# Building a binder for an OTU domain, swap by swap

## The starting design and how it sits

The target is the OTU domain-containing protein from *Streblomastix strix*; OTU domains are best known as ubiquitin-cutting enzymes. The binder is a 71-residue minibinder. The structures and effects below were all predicted by computer and judged at the binding interface; nothing was measured, and whether any design truly binds is unknown.

Target sequence: MRNIQVQTQNSVPDEIEIMRQEVQLIGGTVRNNRGMGNCLFYAIADQLHRLGVTAATVRRDTCQYLLDHMQENIELFDETESIENYGKRMQQNGEYGDRRLFRAICNLYHVRIRIRMVNNVTFEQGDDHDPIIEIGYVSRIHYVSIRFD

Starting binder sequence: GLSPDEQVEQVQLGIVAFIKQKEEAGVDDIDFLEEILDVAEELAEKIDDEDAKKYGKYLVNDYKKELEKLK

The predicted pose of the binder on its target:
Amino acid sequence: MRNIQVQTQNSVPDEIEIMRQEVQLIGGTVRNNRGMGNCLFYAIADQLHRLGVTAATVRRDTCQYLLDHMQENIELFDETESIENYGKRMQQNGEYGDRRLFRAICNLYHVRIRIRMVNNVTFEQGDDHDPIIEIGYVSRIHYVSIRFD
Amino acid sequence: GLSPDEQVEQVQLGIVAFIKQKEEAGVDDIDFLEEILDVAEELAEKIDDEDAKKYGKYLVNDYKKELEKLK
Repeated sequence: MRNIQVQTQNSVPDEIEIMRQEVQLIGGTVRNNRGMGNCLFYAIADQLHRLGVTAATVRRDTCQYLLDHMQENIELFDETESIENYGKRMQQNGEYGDRRLFRAICNLYHVRIRIRMVNNVTFEQGDDHDPIIEIGYVSRIHYVSIRFD
Repeated sequence: GLSPDEQVEQVQLGIVAFIKQKEEAGVDDIDFLEEILDVAEELAEKIDDEDAKKYGKYLVNDYKKELEKLK
């Protein structure tokens, strides 16, 4: 009877661990959060730490900004949910934020956002002249902060 | 009672107070800055939910390290 030695390197790393490795190579640090529907706002608040904001403040003020500036954001919405309904729903703690908030965040806080995904895929939103903040997007649902301090 | 995320917000508000004090009055009163962070740390320690407690303490710890560099 022959014993077969199984190498245990075959589990697929989750995307946050891949991102940690990729970000470490360029001198950064991934800063996770507790999530539970608040991950985007925790990540943005972490990037805006020098302004002294909370995740709850980021959620409230971003959603209010979106509702006050609906016309400049209307193309991000289709027939499945109106921008007004989205903005009101998104004010509630625990509602998952998504890319439809990025322009409002950029305009409200005067920042450019770089969104990083695994394999060093990046997207940017915002004005070239604004200071950049960086967040990671992993597993199609979770946002993290990326710092280069 | 406060939810875990509302308790994390209380910790974040303590950190905001630290940042505002440092910006407005500078770093000459290190003991007062430390008192502000001690309150934020106490708020984090009182969180019941273990994930929220870990996150709150993580947030405060960054600023405590910054303060120690000033001493």

The starting binder met the target with helix 1, helix 3 and the loop before helix 3. On helix 1, D5 formed a salt bridge with target R34 and H-bonds to N38 and Y42. V8 lay against Y42, while E9, Q12 and L13 covered T54, and Q12 also H-bonded to the backbone of A55. V16 rested on G52 and V53. From the other side, D49 paired with R34 and D62 with R31, Y55 covered N33, R34 and Y42, and Y58 both H-bonded to R31 and lay against it. Each mutant below is compared with the parent sequence, meaning the best design up to that point.

## E9Y and Q12N

The first mutant carried two helix 1 swaps, E9Y and Q12N. It was predicted to impair binding severely, so the parent sequence stayed as it was. In the parent, E9 sat against target T54 and A56, and Q12 held T54 and the backbone of A55. The mutant had no reliable predicted placement, so its contacts cannot be read. N is shorter than Q and may not have reached A55, but E9Y could equally be to blame.

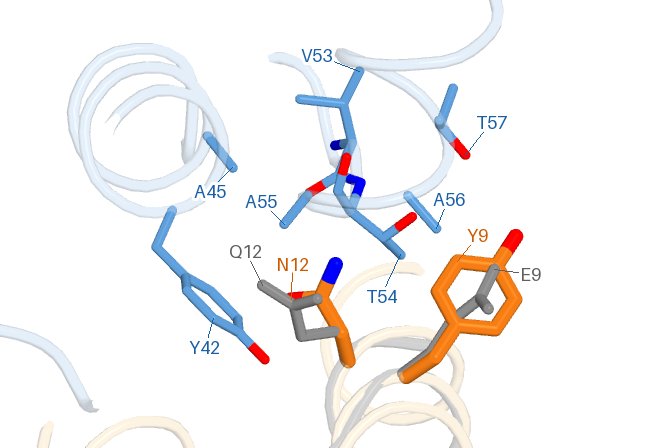
E9Y and Q12N laid onto the parent pose, with the old side chains in gray, the new ones in orange and target residues including Y42, T54 and A55 in blue. Here and below, any dashes link polar atoms that lie close in one sampled model; the text follows the consensus of the predictions, so the two can differ.

## D48E, D49E and D51N

The next mutant combined D48E and D49E in the loop with D51N at the start of helix 3. It was expected to be a stronger binder, and all three swaps were carried forward. E49 kept the salt bridge with target R34, and residue 48 touched nothing before or after. D51 had only grazed R34, whereas N51 H-bonded to it and lay against it. Elsewhere, D5 traded its H-bond with Y42 for contacts with N93, and A52 lost its contact with R34. The new N51 contact probably helped, though the swaps were not tested apart.

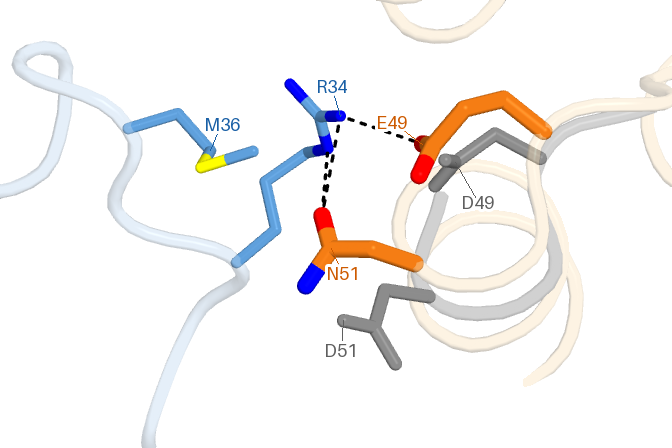
D49E and D51N beside target residues R34 and M36.

## E9D and Y55I

This mutant paired E9D on helix 1 with Y55I on helix 3. It came out far behind in the prediction, and neither swap was kept. E9 had been H-bonded to target T54 and resting on T54 and A56; Y55 had covered N33, R34 and Y42. No dependable pose emerged to show what replaced those contacts. I is greasy but lacks Y's aromatic ring, which may have cost contact with R34 and Y42. E9D also shortened an acid, so the blame stays shared.

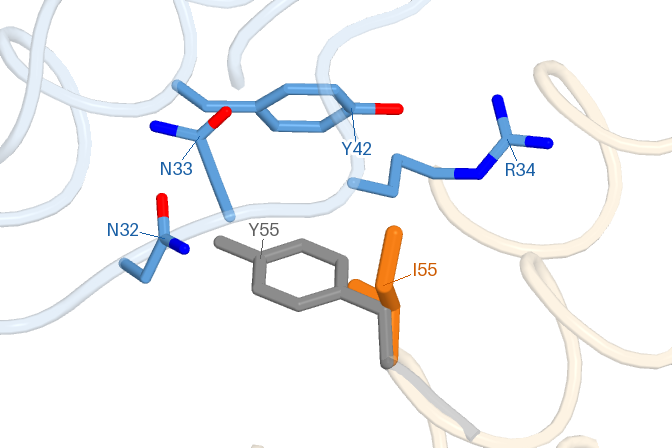
Y55I laid onto the parent pose, near target residues N32, N33, R34 and Y42.

## Q12G

Here a single helix 1 swap, Q12G, stood alone. It was expected to reduce affinity sharply, and the parent sequence was retained. Q12 had touched target T54 and H-bonded to the backbone of A55. G has no side chain with which to do either, which is the likely reason for the loss. The model could not place this mutant with confidence, but with only one swap, the predicted harm belongs to it.

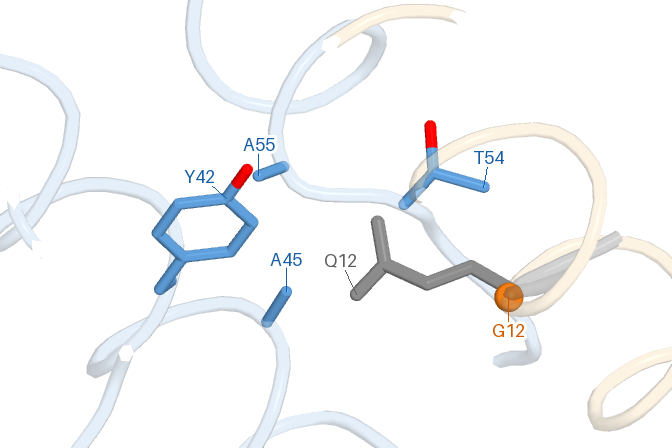
Q12G laid onto the parent pose, near target residues Y42, A45, T54 and A55.

## Q12E

The same position was then changed to an acid, Q12E, again alone. This swap was predicted to improve binding and joined the parent sequence. E12 kept the contact with target T54 and the H-bond to A55's backbone, then added an H-bond to H49 and contact with Y42. Nearby, D5 regained its H-bond to Y42, V16 met H49 and I19 met R50. E is about as long as Q, so it could plausibly keep the old contacts while its acid group gained H49.

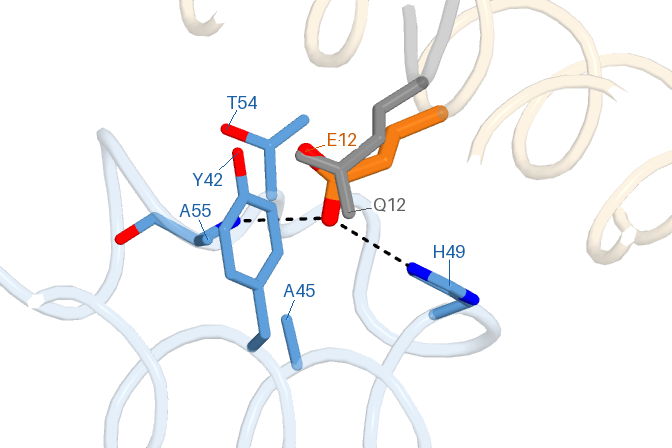
Q12E among target residues Y42, A45, H49, T54 and A55.

## Y55F and Y63R

Two helix 3 tyrosines changed together in this mutant, as Y55F and Y63R. It was predicted to impair binding badly, and both tyrosines stayed. Y55 had covered target N33, R34 and Y42, while Y63 had H-bonded to R147. The mutant's pose was too uncertain to compare. Y63R would bring a positive charge towards the positive R147, a plausible source of repulsion. Y55F kept the ring but lost the hydroxyl, and its own effect remains unknown.

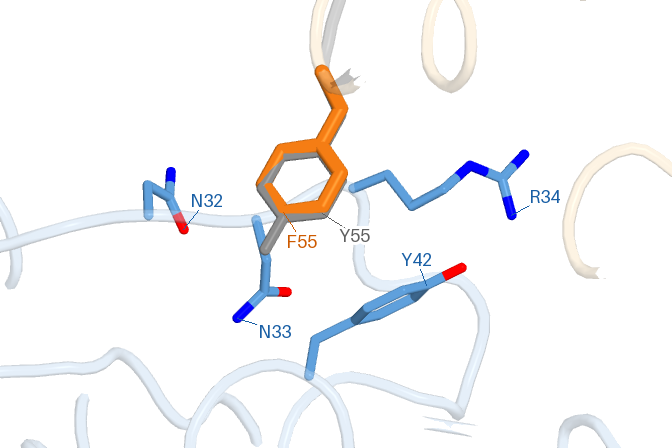
Y55F laid onto the parent pose, near target residues N32, N33, R34 and Y42.

## D5E and E9S

This mutant changed two helix 1 acids, with D5E and E9S. It was expected to be a much weaker binder, and the parent sequence did not change. D5 had paired with target R34 and H-bonded to N38, Y42 and N93; E9 had held T54. With no trustworthy placement, the fate of those contacts is unclear. S is shorter than E and uncharged, so it may have lost T54, but the lengthened acid at position 5 is also a suspect.

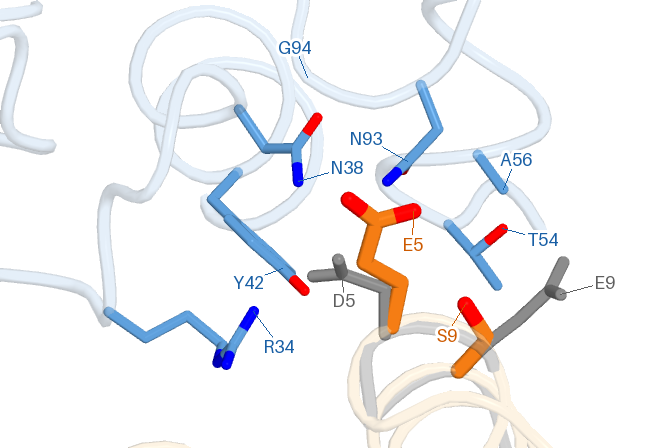
D5E and E9S laid onto the parent pose, near target residues including R34, N38, Y42, T54 and N93.

## L33M and Y58W

One swap here was in helix 2, L33M, and the other in helix 3, Y58W. The mutant came out ahead in the prediction, and both swaps were carried forward. Residue 33 had no steady target contact in either version. Y58 had rested on target R31, and W58 did the same. W's larger aromatic surface may suit the arginine better, but the listed contacts did not change, so they explain the gain only in part.

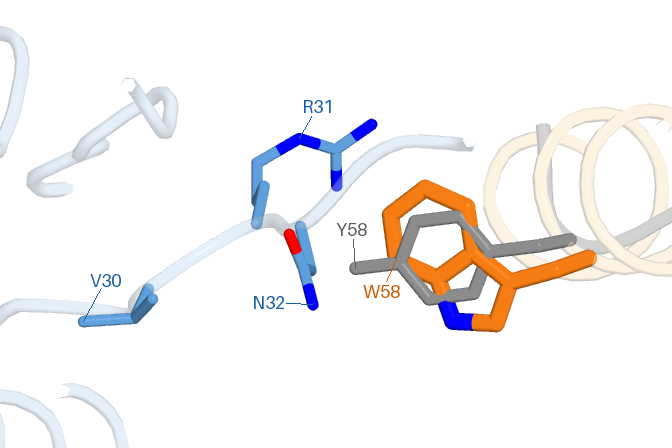
Y58W beside target residues V30, R31 and N32.

## D5E and E23D

D5E returned, this time with E23D near the end of helix 1. The pair was expected to hurt, by a plain margin, and was not kept. E5 still formed the salt bridge with target R34 and touched N93, but its H-bonds to N38, Y42 and N93 were gone. D23 kept its salt bridge with R50 while losing the broader contact. Both swaps preserved charge and altered length, so side-chain length probably matters here, though the two effects cannot be separated.

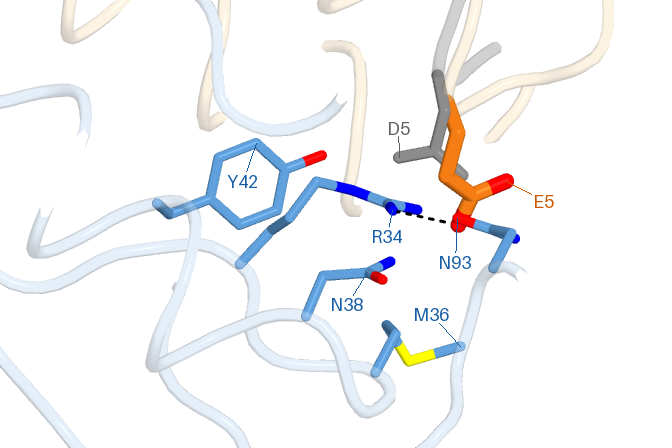
D5E among target residues R34, M36, N38, Y42 and N93.

## I19T

A lone swap, I19T, came next on helix 1. It was predicted to weaken binding greatly, and I19 stayed. I19 had rested on target H49 and R50; T19 only brushed H49. V8 gained contact with R34, but I15 and V16 both lost H49, and D5 lost its H-bond to Y42. T is smaller and more polar than I, which likely made it a poor filler for this patch.

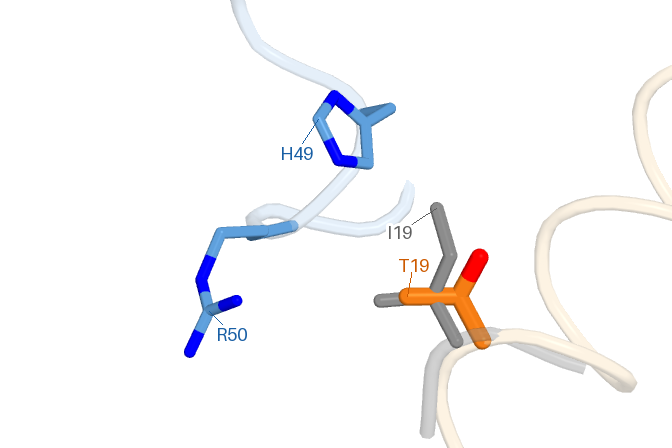
I19T beside target residues H49 and R50.

## D5K, E12D and L59M

This mutant joined D5K and E12D on helix 1 with L59M on helix 3. It was expected to reduce affinity heavily, and the parent sequence held. D5 had been bound to target R34, N38, Y42 and N93, and E12 to Y42, H49, T54 and A55; L59 had made only slight contact. The prediction gave no firm pose. D5K would set a positive charge near the positive R34, a likely problem, though E12D and L59M may have contributed.

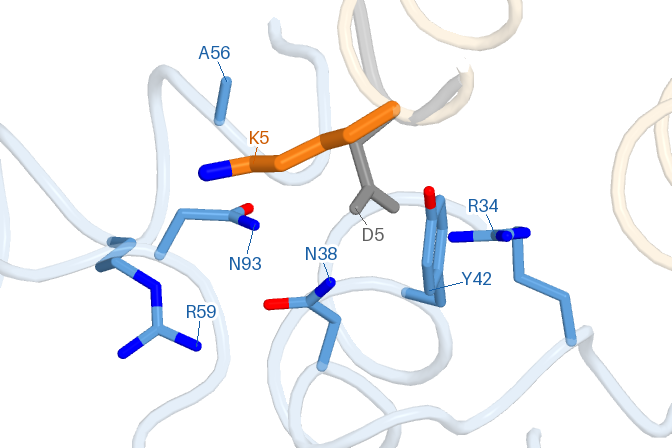
D5K laid onto the parent pose, near target residues including R34, N38, Y42 and N93.

## V8I and W58E

V8I on helix 1 was tried with W58E on helix 3. The mutant fell far behind in the prediction, and neither swap was kept. I8 held target Y42 and added R34, but E58 hardly met R31. Y55 gained N32, while D5 lost its contact with N93, E12 with Y42 and V16 with H49. An acid might seem a good match for R31, so the loss of W's broad aromatic surface is the likelier cause, though the pair does not prove it.

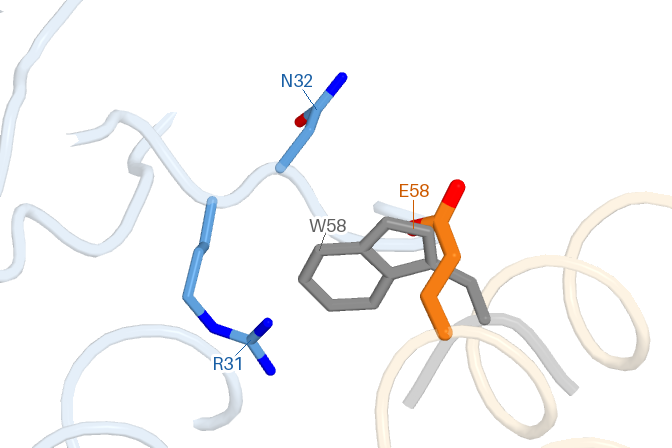
W58E beside target residues R31 and N32.

## V16T and Y55N

This mutant made two contact residues more polar, with V16T on helix 1 and Y55N on helix 3. It was predicted to be a far weaker binder, and the parent sequence stood. V16 had rested on target H49 and G52, and Y55 on N33, R34 and Y42. No confident arrangement was found for the mutant. Losing greasy surface at one site and an aromatic ring at the other may explain the drop, in unknown shares.

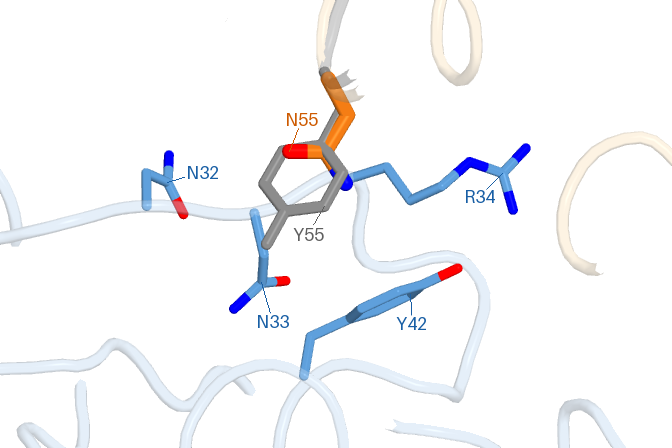
Y55N laid onto the parent pose, near target residues N32, N33, R34 and Y42.

## E12D and D62G

E12D on helix 1 was combined with D62G on helix 3. Together they were expected to hurt badly, and both were dropped. E12 had reached target Y42, H49, T54 and the backbone of A55, while D62 had formed a salt bridge with R31. The model offered no secure placement. G cannot supply the charge that D62 gave R31, and the shorter D12 may also have lost reach; either could account for the result.

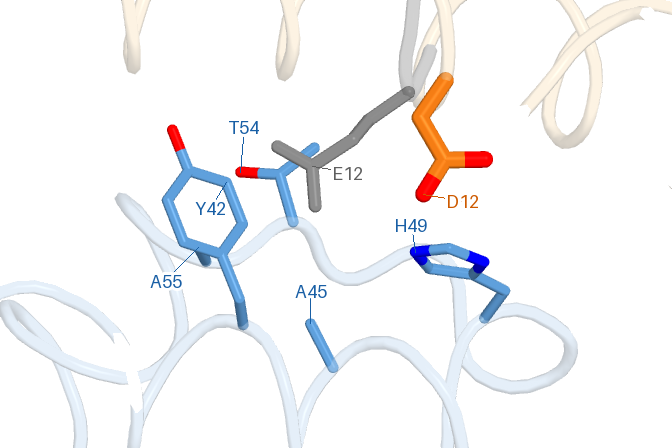
E12D laid onto the parent pose, near target residues Y42, A45, H49, T54 and A55.

## V8I and F32G

V8I came back, now with F32G in helix 2. This mutant was predicted to enhance affinity, and both swaps entered the parent sequence. I8 again touched target R34 as well as Y42, whereas residue 32 had no steady target contact before or after. The gain came despite the loss of E23's salt bridge with R50 and of N51's H-bond to the backbone of R34. I's extra bulk probably helped at position 8, but F32G's share is unknown.

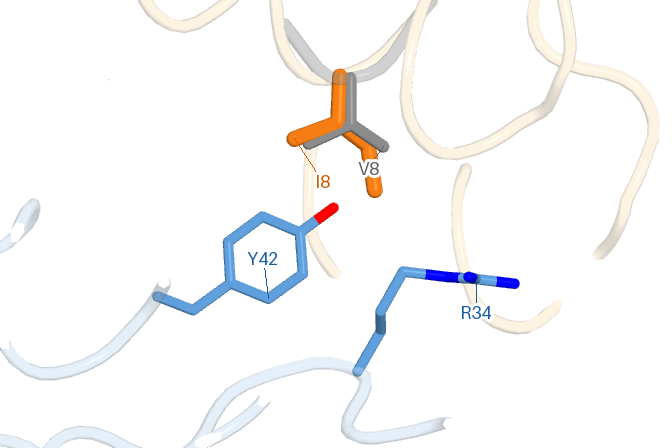
V8I beside target residues R34 and Y42.

## K22E, E50P and K57Q

None of the three residues changed here, through K22E on helix 1 and E50P and K57Q on helix 3, had steady contact with the target. Even so, the mutant was predicted to impair binding severely, and the parent sequence was kept. Contacts cannot explain this, and no reliable pose was available. P often disrupts helices, so E50P may have disturbed helix 3, but the two charge changes cannot be excluded.

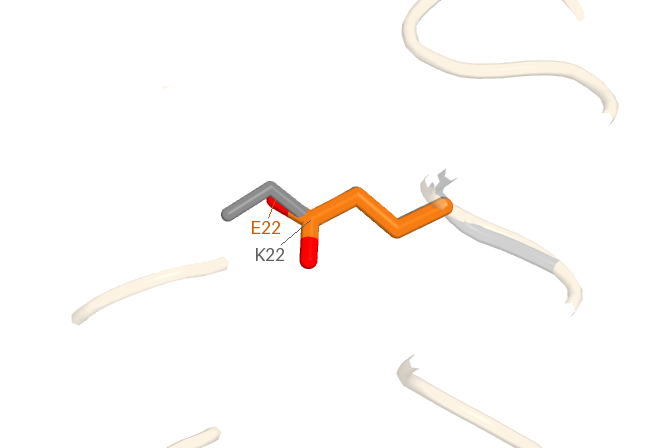
K22E laid onto the parent pose, with no target residue close enough to be drawn.

## E45K, E50P and A52G

E50P appeared again, with E45K in helix 2 and A52G in helix 3. The mutant came out far behind in the prediction, and none of its swaps was kept. Only A52 had touched the target, resting on R34; positions 45 and 50 had no steady contact. Once more the placement was uncertain. P and G can both unsettle a helix, which may be the reason, but the three swaps were not separated.

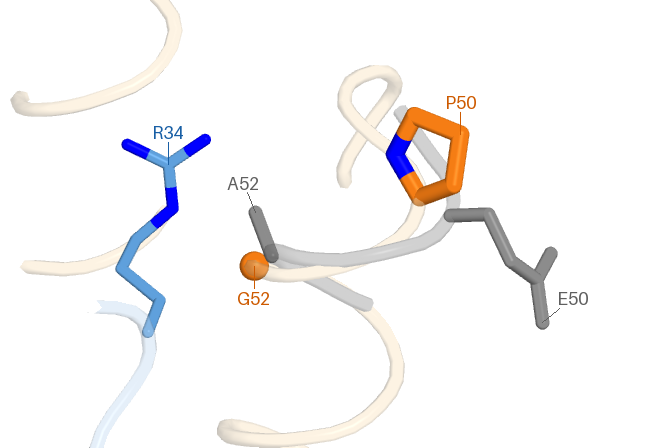
E50P and A52G laid onto the parent pose, near target residue R34.

## The best design

The best design overall was the parent sequence that emerged from V8I and F32G. It differs from the start by V8I, Q12E, F32G, L33M, D48E, D49E, D51N and Y58W, and is predicted to be a far stronger binder than the starting design.

Best binder sequence: GLSPDEQIEQVELGIVAFIKQKEEAGVDDIDGMEEILDVAEELAEKIEEENAKKYGKWLVNDYKKELEKLK

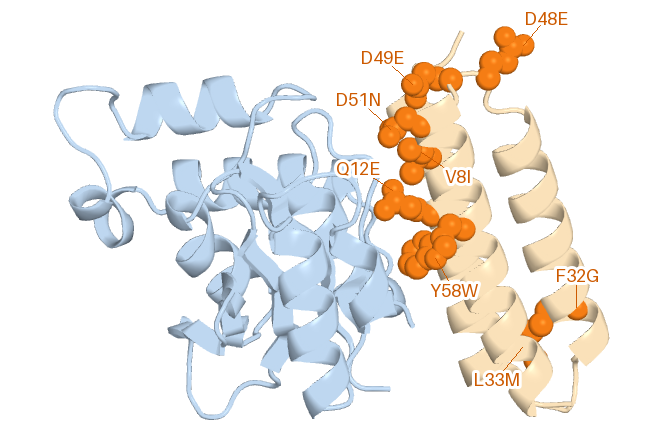
The whole complex, with the target in pale blue, the binder in pale orange and the side chains that differ from the start as orange spheres.

## What this target wants from a binder

The predictions favor acids facing the target's arginines. D5 and E49 pair with R34, and D62 with R31. Position 49 worked as D or E, but position 5 did best as D: both mutants with D5E and the one with D5K lost ground, always alongside other swaps. N51 adds a polar hold on R34.

Position 12 gives the clearest lesson. It needs a side chain long enough to reach T54 and the backbone of A55. Q served, E did better and G failed, each judged alone; the shorter N and D failed only in company. E9, which holds T54, is best left alone, since Y, D and S all appeared in losing mutants.

Greasy side chains suit the H49 and R50 patch. I19T failed alone, and V16T failed beside another swap. At position 8, I is favored for touching both Y42 and R34, although it appeared in one losing mutant as well as a winning one.

Aromatic residues suit helix 3, with Y55 over N33, R34 and Y42, W58 over R31, and Y63 bonded to R147. Every replacement of Y55 lost, but never alone.

The predictions advise against positive charge near R34 or R147, and against shortened side chains at position 12. They also urge caution with P at position 50, where contacts give no warning and the evidence comes only from combined swaps.